A nanobody against RuvC, mutation by mutation

We begin with a nanobody of 115 residues, modelled with all three of its CDR loops resting against the crossover junction endodeoxyribonuclease RuvC from Gloeobacter violaceus. Nothing here comes from the bench: the structures and the effects on binding are all computed.

Here is the target: MCGMRILGLDPGVAILGYGVLDFFDSAPPVVCDYGIVQTSAKTAFEARLAAIYEDINSLFSAHKPDLVAIEKLFFYKMGNTISVAQARGVVLLCAAQHGVPYVEFSPPQVKLALTGDGRADKRAIQEAVQRELGLITMPKPDDAADALAIALTGWFHHLPPAAREAVPAYSVG

And here is the starting design: QLQLVESGGGLVQAGGSMRLSCAASRNVISYFMGWHRQAPGKQRELVAKIWVKYTDYADSVKGRFTISRDNTKNTVYLQMNSLKVEDTAVYYCAAYDPSYGKTYWGQGTQVTVSS

In silico complex, binder last:
């Protein structure tokens, strides 16, 4: 039985979180890899983007995911929104080069999918990730845990909501 | 706004085969695509779904129906073999966008299986 491999991404220039999970209908998900990509503000910005590209390209080559789940970009007053958009663009270009489709989720969508509460705090999300993945300790660092949460959200959208599971199978399209 | 157009329905004898097509007006590669059907007097039911490489089928059609897609044509297919009279229904294409939680439906195509 082939699993569905999802690469979750929490884009940022200084720190980009990633998580790779294998999902199955009849078995618990398997944690394949997770971590972060870091770059220094002392390095030229275009070199930081190049480093992100190289690391993300390596993840695609090594893991060959079926789908990317990535956080939506939101407008903020802070200047880092532009740099995050640029890093996100590099990541999506890499996905396109590997022929991998993507889906995107807002932070409230991730919180809602994992906890049932779109305003859940960071700890509730981390506990949900730990529970869903059967981890003895909470995954670290926080950005990697966030990326795992995003990957889980991608998978959970293929499943019917709990209320619809009380109705015969395939009642949702 | 996504539009879905079904085609390929019609009249077929029991034991026969038919292929339905669902053309999408734009790229749906990351969408959950599915075929549903509604027989007279019954509720609409999911028949087959495809998401990325994941496929699943209603028990009543397993082994007889195959869902597939051609992403270059933004088209999803339902190959129906060994058709039975109880497969008679209006067949609807559905698309679910997991990024925005929105479902789109086609207008349906009639499939009639005669004995």
């Amino acid at each position: 039985m082939c699993g569905m491999r999802i690469l979750g991404l929490d884009p940022g220039v200084a720190i980009l979180g990633y998580g790779v999970l294998d999902f199955f209908d009849s078995a618990p998900p398997v944690v394949c890899d997770y971590g972060i990509v870091q770059t220094s503000a002392k390095t030229a910005f275009e070199a930081r983007l190049a480093a992100i590209y190289e690391d993300i390209n390596s993840l695609f080559s090594a893991h060959k995911p079926d789908l990317v789940a990535i956080e939506k970009l939101f407008f903020y007053k802070m200047g880092n929104t532009i740099s995050v958009a640029q890093a996100r663009g590099v990541v999506l270009l890499c996905a396109a080069q590997h022929g991998v489709p993507y889906v995107e989720f807002s932070p409230p969508q991730v919180k809602l999918a994992l906890t049932g509460d779109g305003r859940a705090d960071k700890r509730a999300i981390q506990e949900a990730v730990q529970r869903e993945l059967g981890l003895i300790t909470m995954p670290k660092p926080d950005d990697a845990a966030d990326a795992l949460a995003i990957a889980l959200t991608g998978w959970f959208h293929h499943l019917p909501p709990a209320a619809r599971e009380a109705v015969p199978a395939y009642s949702v399209g | 706004q996504l539009q879905l157009v079904e085609s390929g329905g019609g009249l077929v004898q029991a034991g026969g085969s038919m292929r339905l097509s669902c053309a999408a007006s734009r790229n749906v590669i990351s969408y959950f695509m599915g075929w549903h059907r509604q027989a007279p007097g019954k509720q609409r039911e999911l028949v087959a779904k495809i998401w990325v490489k994941y496929t699943d089928y209603a028990d009543s059609v397993k082994g007889r129906f195959t869902i597939s897609r051609d992403n270059t044509k933004n088209t999803v297919y339902l190959q129906m073999n060994s058709l039975k009279v109880e497969d008679t229904a209006v067949y609807y294409c559905a698309a679910y966008d997991p990024s925005y939680g929105k479902t789109y439906w086609g207008q349906g195509t009639q499939v009639t299986v005669s004995s």

Numbering is sequential along each chain, with no antibody scheme. In CDR1, Ile29 lies against the target's Pro101, Ser30 hydrogen bonds to its Tyr102 backbone, and Phe32 rests on its His157 and His158. In CDR2, Trp51 touches the target's Met4, Leu67, Trp155 and His158, while Lys53 forms a salt bridge with its Asp66 and Tyr54 hydrogen bonds to its Asp25. CDR3 meets the target's Lys72, Val103, Glu104 and His157. This is our first baseline, meaning the best design so far, and every mutation is made in the binder.

Design 1. We take Trp51 to Thr, Lys53 to His and Pro98 to Asn together, and predicted binding suffers. The tryptophan offers a broad nonpolar surface, the lysine pairs with the target's Asp66, and the proline sits against its Val103 and His157. The variant cannot be placed reliably on the target, and we cannot say which mutation is responsible.

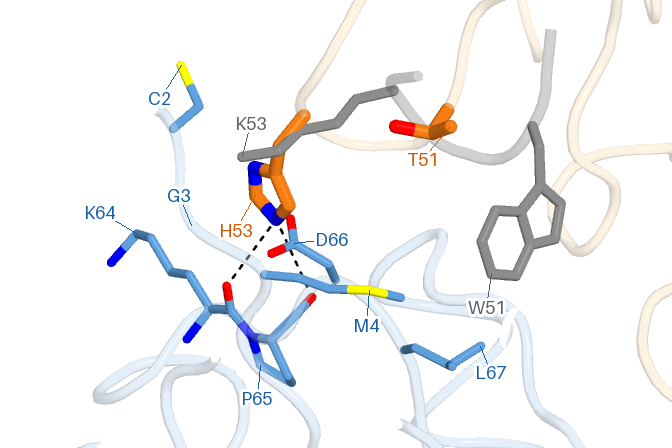
Lys53 to His and Trp51 to Thr near the target's Gly3, Met4, Asp66 and Leu67, with old side chains gray, new ones orange and target residues blue. Dashes in these pictures mark polar contacts in a single prediction; a bond that most other predictions lack is treated as absent in the text.

Design 2. Were the binder to take on Ser30 to Tyr, Phe32 to Asn and Ser99 to Val, the expected result would be a loss of binding. Both serines hydrogen bond to target backbone, at Tyr102 and Glu104, and Phe32 covers the target's His157 and His158. Valine has no hydroxyl and tyrosine holds its own much farther out, so those bonds may fail, but there is no trustworthy pose to check.

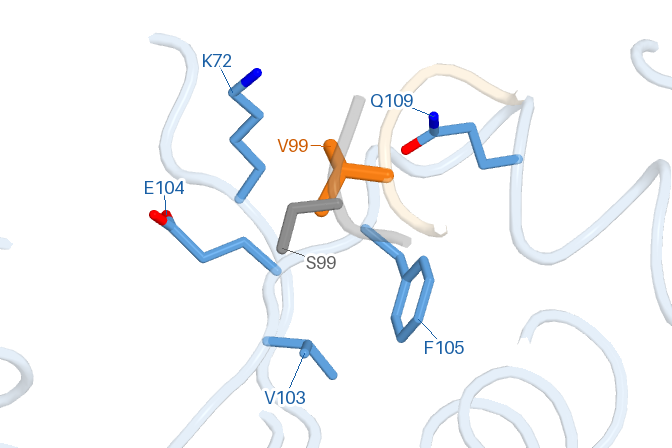
Ser99 to Val beside the target's Lys72, Glu104 and Gln109.

Design 3. The predicted affinity of the Asp56 to Trp variant, set against the baseline, comes out ahead. Neither side chain at this CDR2 position keeps a steady hold on the target, so the contacts do not explain the gain. We carry Trp56 forward.

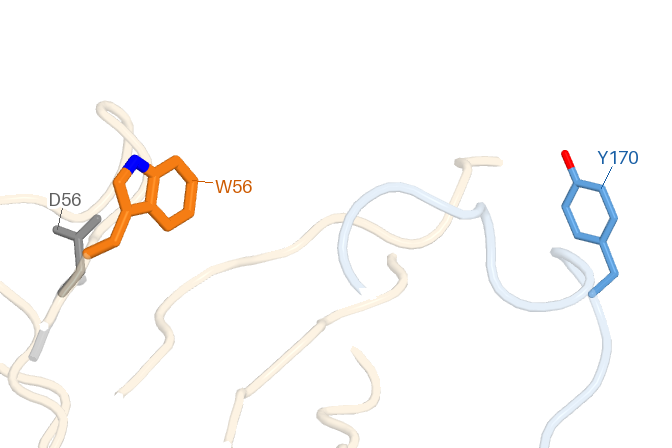
Asp56 to Trp, with the target's Tyr170.

Design 4. On the matter of Tyr54 to Lys, modelled binding suffers. A hydrogen bond to the target's Asp25 becomes a salt bridge, and contact with its Trp155 and His158 persists. But the binder shifts: Lys49 loses its bond to the target's His158 backbone and Val52 leaves the target's Asp66, while new contacts form elsewhere. An attractive charge pair, it seems, need not improve the interface as a whole.

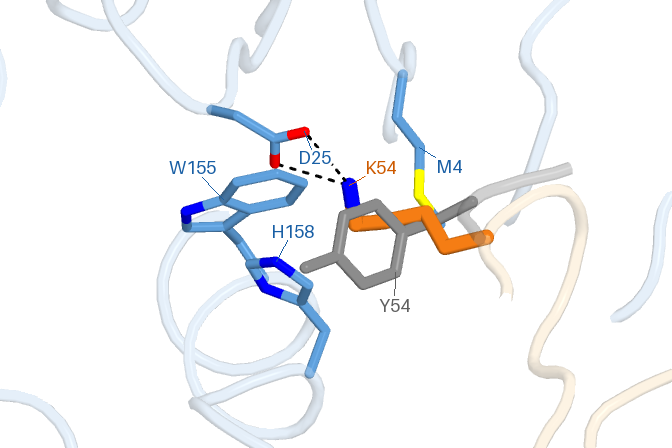
Tyr54 to Lys among the target's Met4, Asp25, Trp155 and His158.

Design 5. Were we to change Gly101 to Asp, we would expect no real change in binding. Neither residue at this CDR3 position engages the target steadily. Elsewhere, gains and losses appear to balance: the binder's Arg44 reaches the target's Ala166 and Ser171, for example, while its Tyr100 leaves the target's Lys72. The baseline stands.

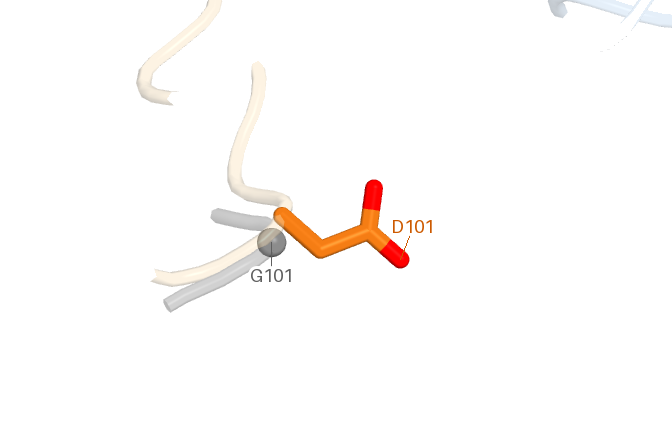
Gly101 to Asp, with no target residue near enough to draw.

Design 6. The Lys49 to Glu variant comes out far behind the baseline in predicted affinity. This CDR2 lysine donates a hydrogen bond to the backbone of the target's His158. Glutamate cannot do that, and it also reverses the charge. Either could matter, though the variant's placement is too uncertain to tell us.

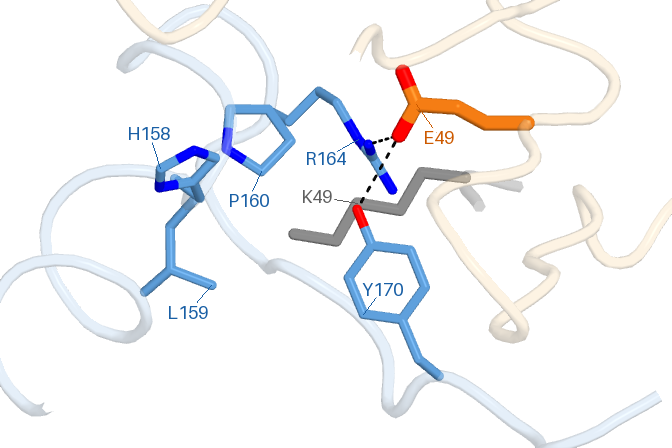
Lys49 to Glu near the target's His158, Leu159, Pro160 and Arg164.

Design 7. As for Pro98 to Ser, computed binding suffers badly. The proline ring nestles against the target's Val103 and His157, and with serine no dependable pose emerges. Proline probably supplies both a nonpolar surface and a restraint on the shape of CDR3, and a small, flexible, polar residue would give up both.

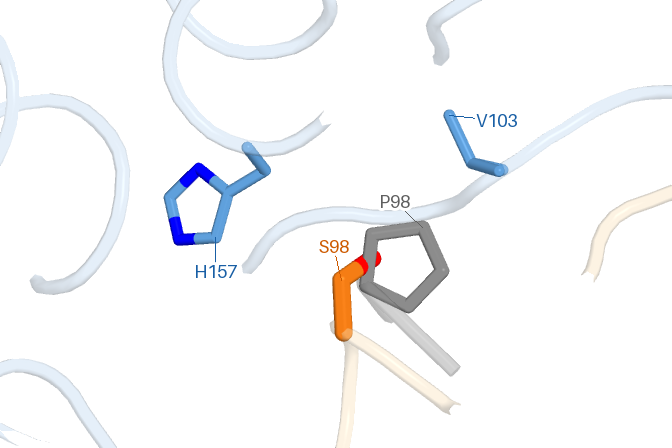
Pro98 to Ser beside the target's Val103 and His157.

Design 8. Were the binder to take on Ser99 to Phe, the predicted result would be a large loss of binding. Serine lies close against the target's Glu104 and bonds to that residue's backbone, while its own backbone bonds to the target's Lys72. The variant finds no convincing fit. I would infer that a bulky ring without a hydroxyl is poorly suited to sitting so near this strand.

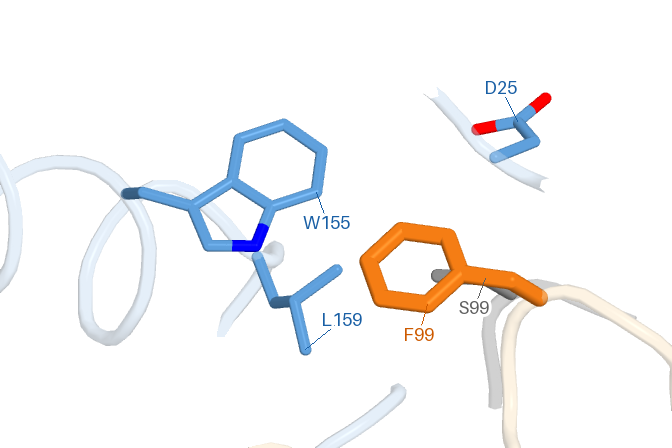
Ser99 to Phe, with the old binder laid onto the new pose, near the target's Asp25, Trp155 and Leu159.

Design 9. Set against the baseline, the modelled affinity of Trp51 to Phe comes out behind. Tryptophan spans from the target's strand residues Met4 and Leu67 to its helical Trp155 and His158. With phenylalanine the pose is uncertain, as it is in the design containing threonine here. Perhaps this patch needs the full reach of the larger ring system.

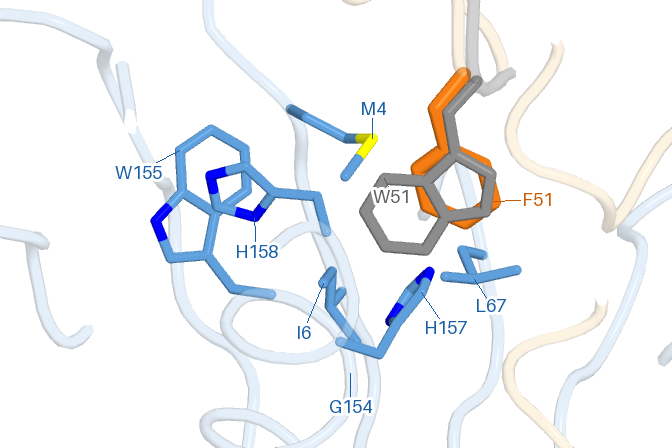
Trp51 to Phe among the target's Met4, Leu67, Trp155 and His158.

Design 10. With Ser30 to Tyr on its own, predicted binding suffers severely. In the current baseline, the serine only grazes the target's Pro101, Tyr102 and Val103, yet the tyrosine variant has no reliable placement. A likely reading is that there is little room here, so light contact need not mean freedom to grow.

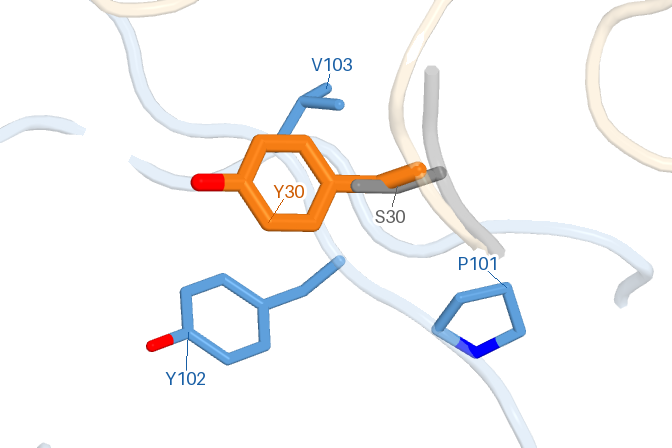
Ser30 to Tyr alongside the target's Pro101, Tyr102 and Val103.

Design 11. Give the binder Ile29 to Ala, Tyr54 to Lys and Gly101 to Asp, and the expected result is an improvement in binding. Ala29 still touches the target's Pro101. Lys54 pairs with the target's Asp25 and lies along its Met4, Trp155 and His158, while Asp101 has no steady partner. The binder's Trp56 also gains contact with the target's His158, although Lys49 loses its bond there. Alone, Lys54 is unfavorable and Asp101 neutral, so the gain could reflect the alanine or the combination. All three go forward.

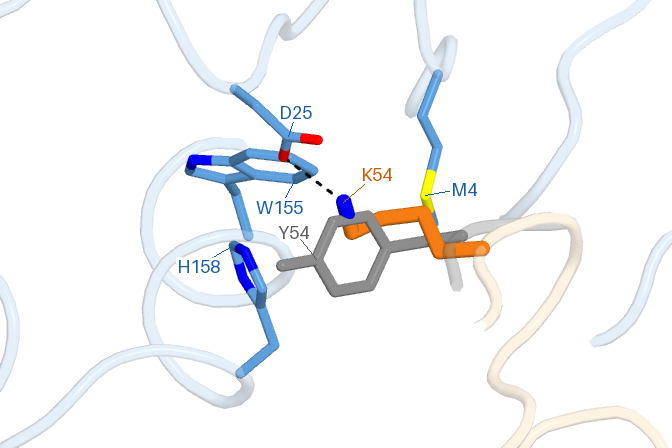
Tyr54 to Lys, with the target's Met4, Asp25, Trp155 and His158.

Design 12. The predicted affinity of the Phe32 to Val variant comes out far ahead of that new baseline. Valine touches the target's His158, just as phenylalanine does, but the pose shifts. The binder's Tyr96 now rests on that histidine too, and hydrogen bonds to the target backbone at His157 and Leu159, while some packing on the target's Glu104 and Tyr170 is lost. The smaller side chain may let CDR3 settle against the end of the helix. We keep Val32.

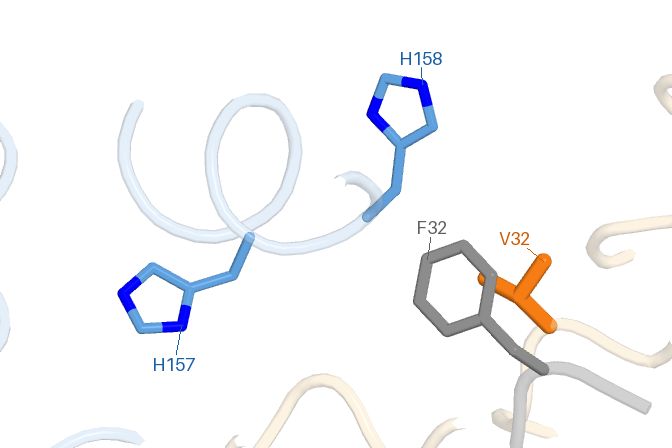
Phe32 to Val beside the target's His157 and His158.

Design 13. On the matter of Pro98 to Leu, Tyr100 to Glu and Asp101 to Gly, modelled binding suffers. Leucine stays on the target's His157 but trades its Val103 for His158. Glu100 gives up the tyrosine's contacts with the target's Lys72 and Glu104 and merely brushes its Ala169. In this baseline, Asp101 hydrogen bonds to the target's His157, touches its Pro161 and forms a salt bridge with its Arg164; glycine replaces all that with a backbone bond to Ala169. Any of these exchanges could contribute.

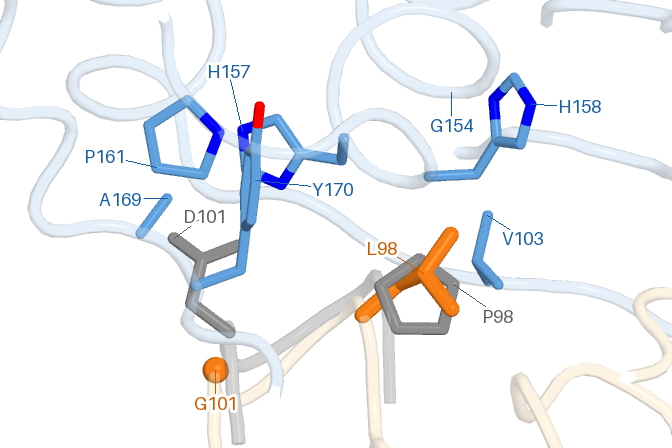
Pro98 to Leu and Asp101 to Gly near the target's Val103, His157, His158, Pro161 and Ala169.

Design 14. Were the binder to take on just Asp101 to Thr, we would expect a loss of binding. Threonine keeps contact with the target's Pro161 but loses the bond to its His157 and the salt bridge with its Arg164. The binder's Tyr96 loses hydrogen bonds as well. So a carboxylate that makes no clear difference in design 5 appears to matter once the pose gives it partners.

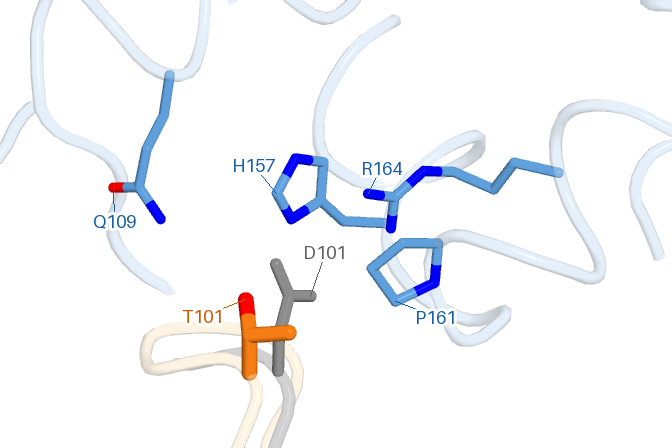
Asp101 to Thr among the target's Gln109, His157, Pro161 and Arg164.

Design 15. In computed affinity, Val52 to Tyr comes out far behind the baseline. This CDR2 valine fits against the target's Met4, Asp66 and Leu67, and the tyrosine variant cannot be positioned with any certainty. The long aromatic side chain probably crowds a spot suited to a compact one.

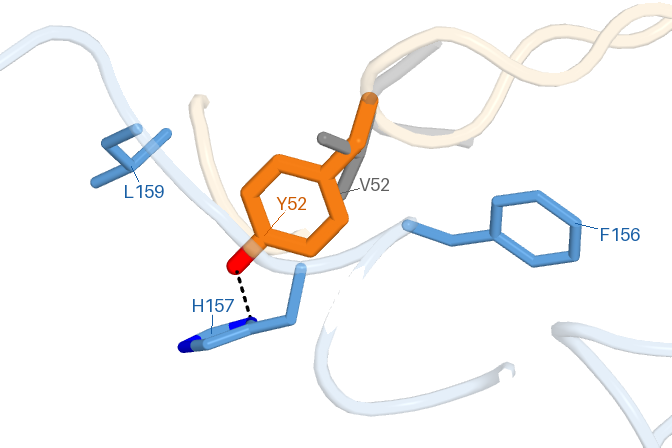
Val52 to Tyr, with the old binder laid onto the new pose, near the target's Phe156, His157 and Leu159.

Design 16. With Ala29 to Gly, predicted binding is essentially unaffected. Removing the methyl group leaves only a glancing contact with the target's Pro101, and the binder's Lys53 loses its salt bridge with the target's Asp66. Neither contact seems decisive in this setting. Alanine stays.

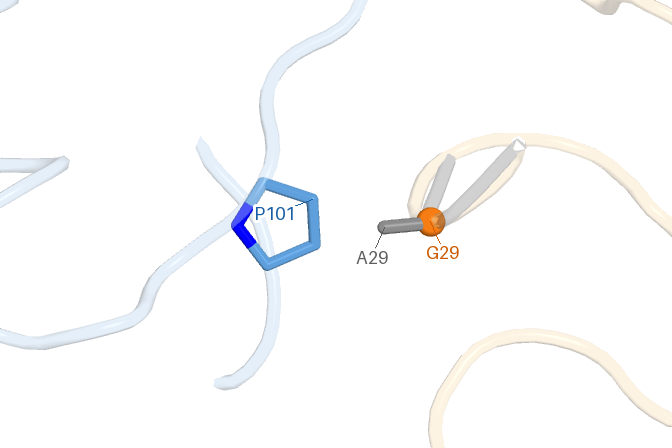
Ala29 to Gly beside the target's Pro101.

Design 17. Were we to change Tyr100 to Glu alone, the expected binding would be about the same. Tyrosine leans on the target's Lys72 and hydrogen bonds to its Glu104, whereas glutamate forms a salt bridge with that lysine. This looks like an even trade, and it suggests that the loss in design 13 involves the other mutations there. We retain tyrosine.

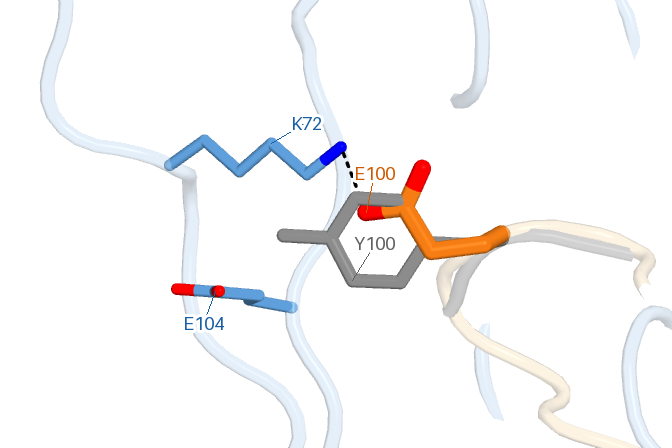
Tyr100 to Glu, with the target's Lys72 and Glu104.

The best overall is therefore design 12, which has a confidently modelled interface and is predicted to bind far better than the start. It carries Ile29 to Ala, Phe32 to Val, Tyr54 to Lys, Asp56 to Trp and Gly101 to Asp.

Here is its sequence: QLQLVESGGGLVQAGGSMRLSCAASRNVASYVMGWHRQAPGKQRELVAKIWVKKTWYADSVKGRFTISRDNTKNTVYLQMNSLKVEDTAVYYCAAYDPSYDKTYWGQGTQVTVSS

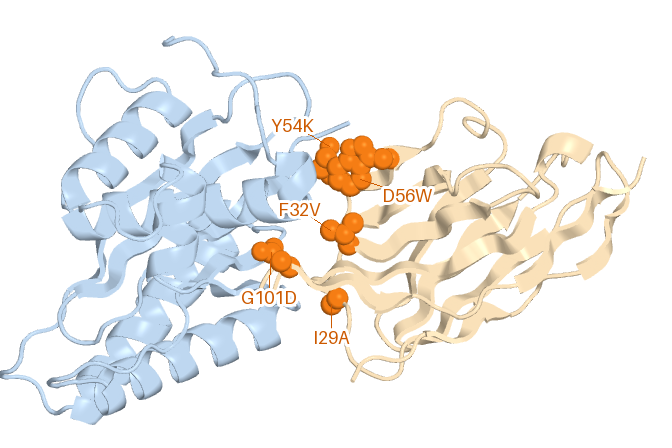
The whole final complex, with the target pale blue, the binder pale orange and the side chains that differ from the start as orange spheres.

So what does this target want? In CDR2, the predictions favor a large aromatic Trp51 and a compact Val52 over the target's Met4 and Leu67, with Trp56 against its His158. Lysines at binder positions 53 and 54 meet the target's Asp66 and Asp25, although Lys54 is favored only as part of a combination. In CDR1, they favor small side chains: alanine or glycine at 29, serine at 30 and valine at 32. In CDR3, they favor Tyr96 and Pro98 around the target's His157, a small hydroxyl at 99 for its Glu104 backbone, and a carboxylate at 101 facing its Arg164. Binder position 100 accepts tyrosine or glutamate.

The same predictions argue against bulky rings at binder positions 30, 52 and 99, against shrinking Trp51 or replacing Pro98, and against reversing the charge of Lys49. They also favor judging each charge pair in its current pose, since a mutation in one loop can change what another loop reaches.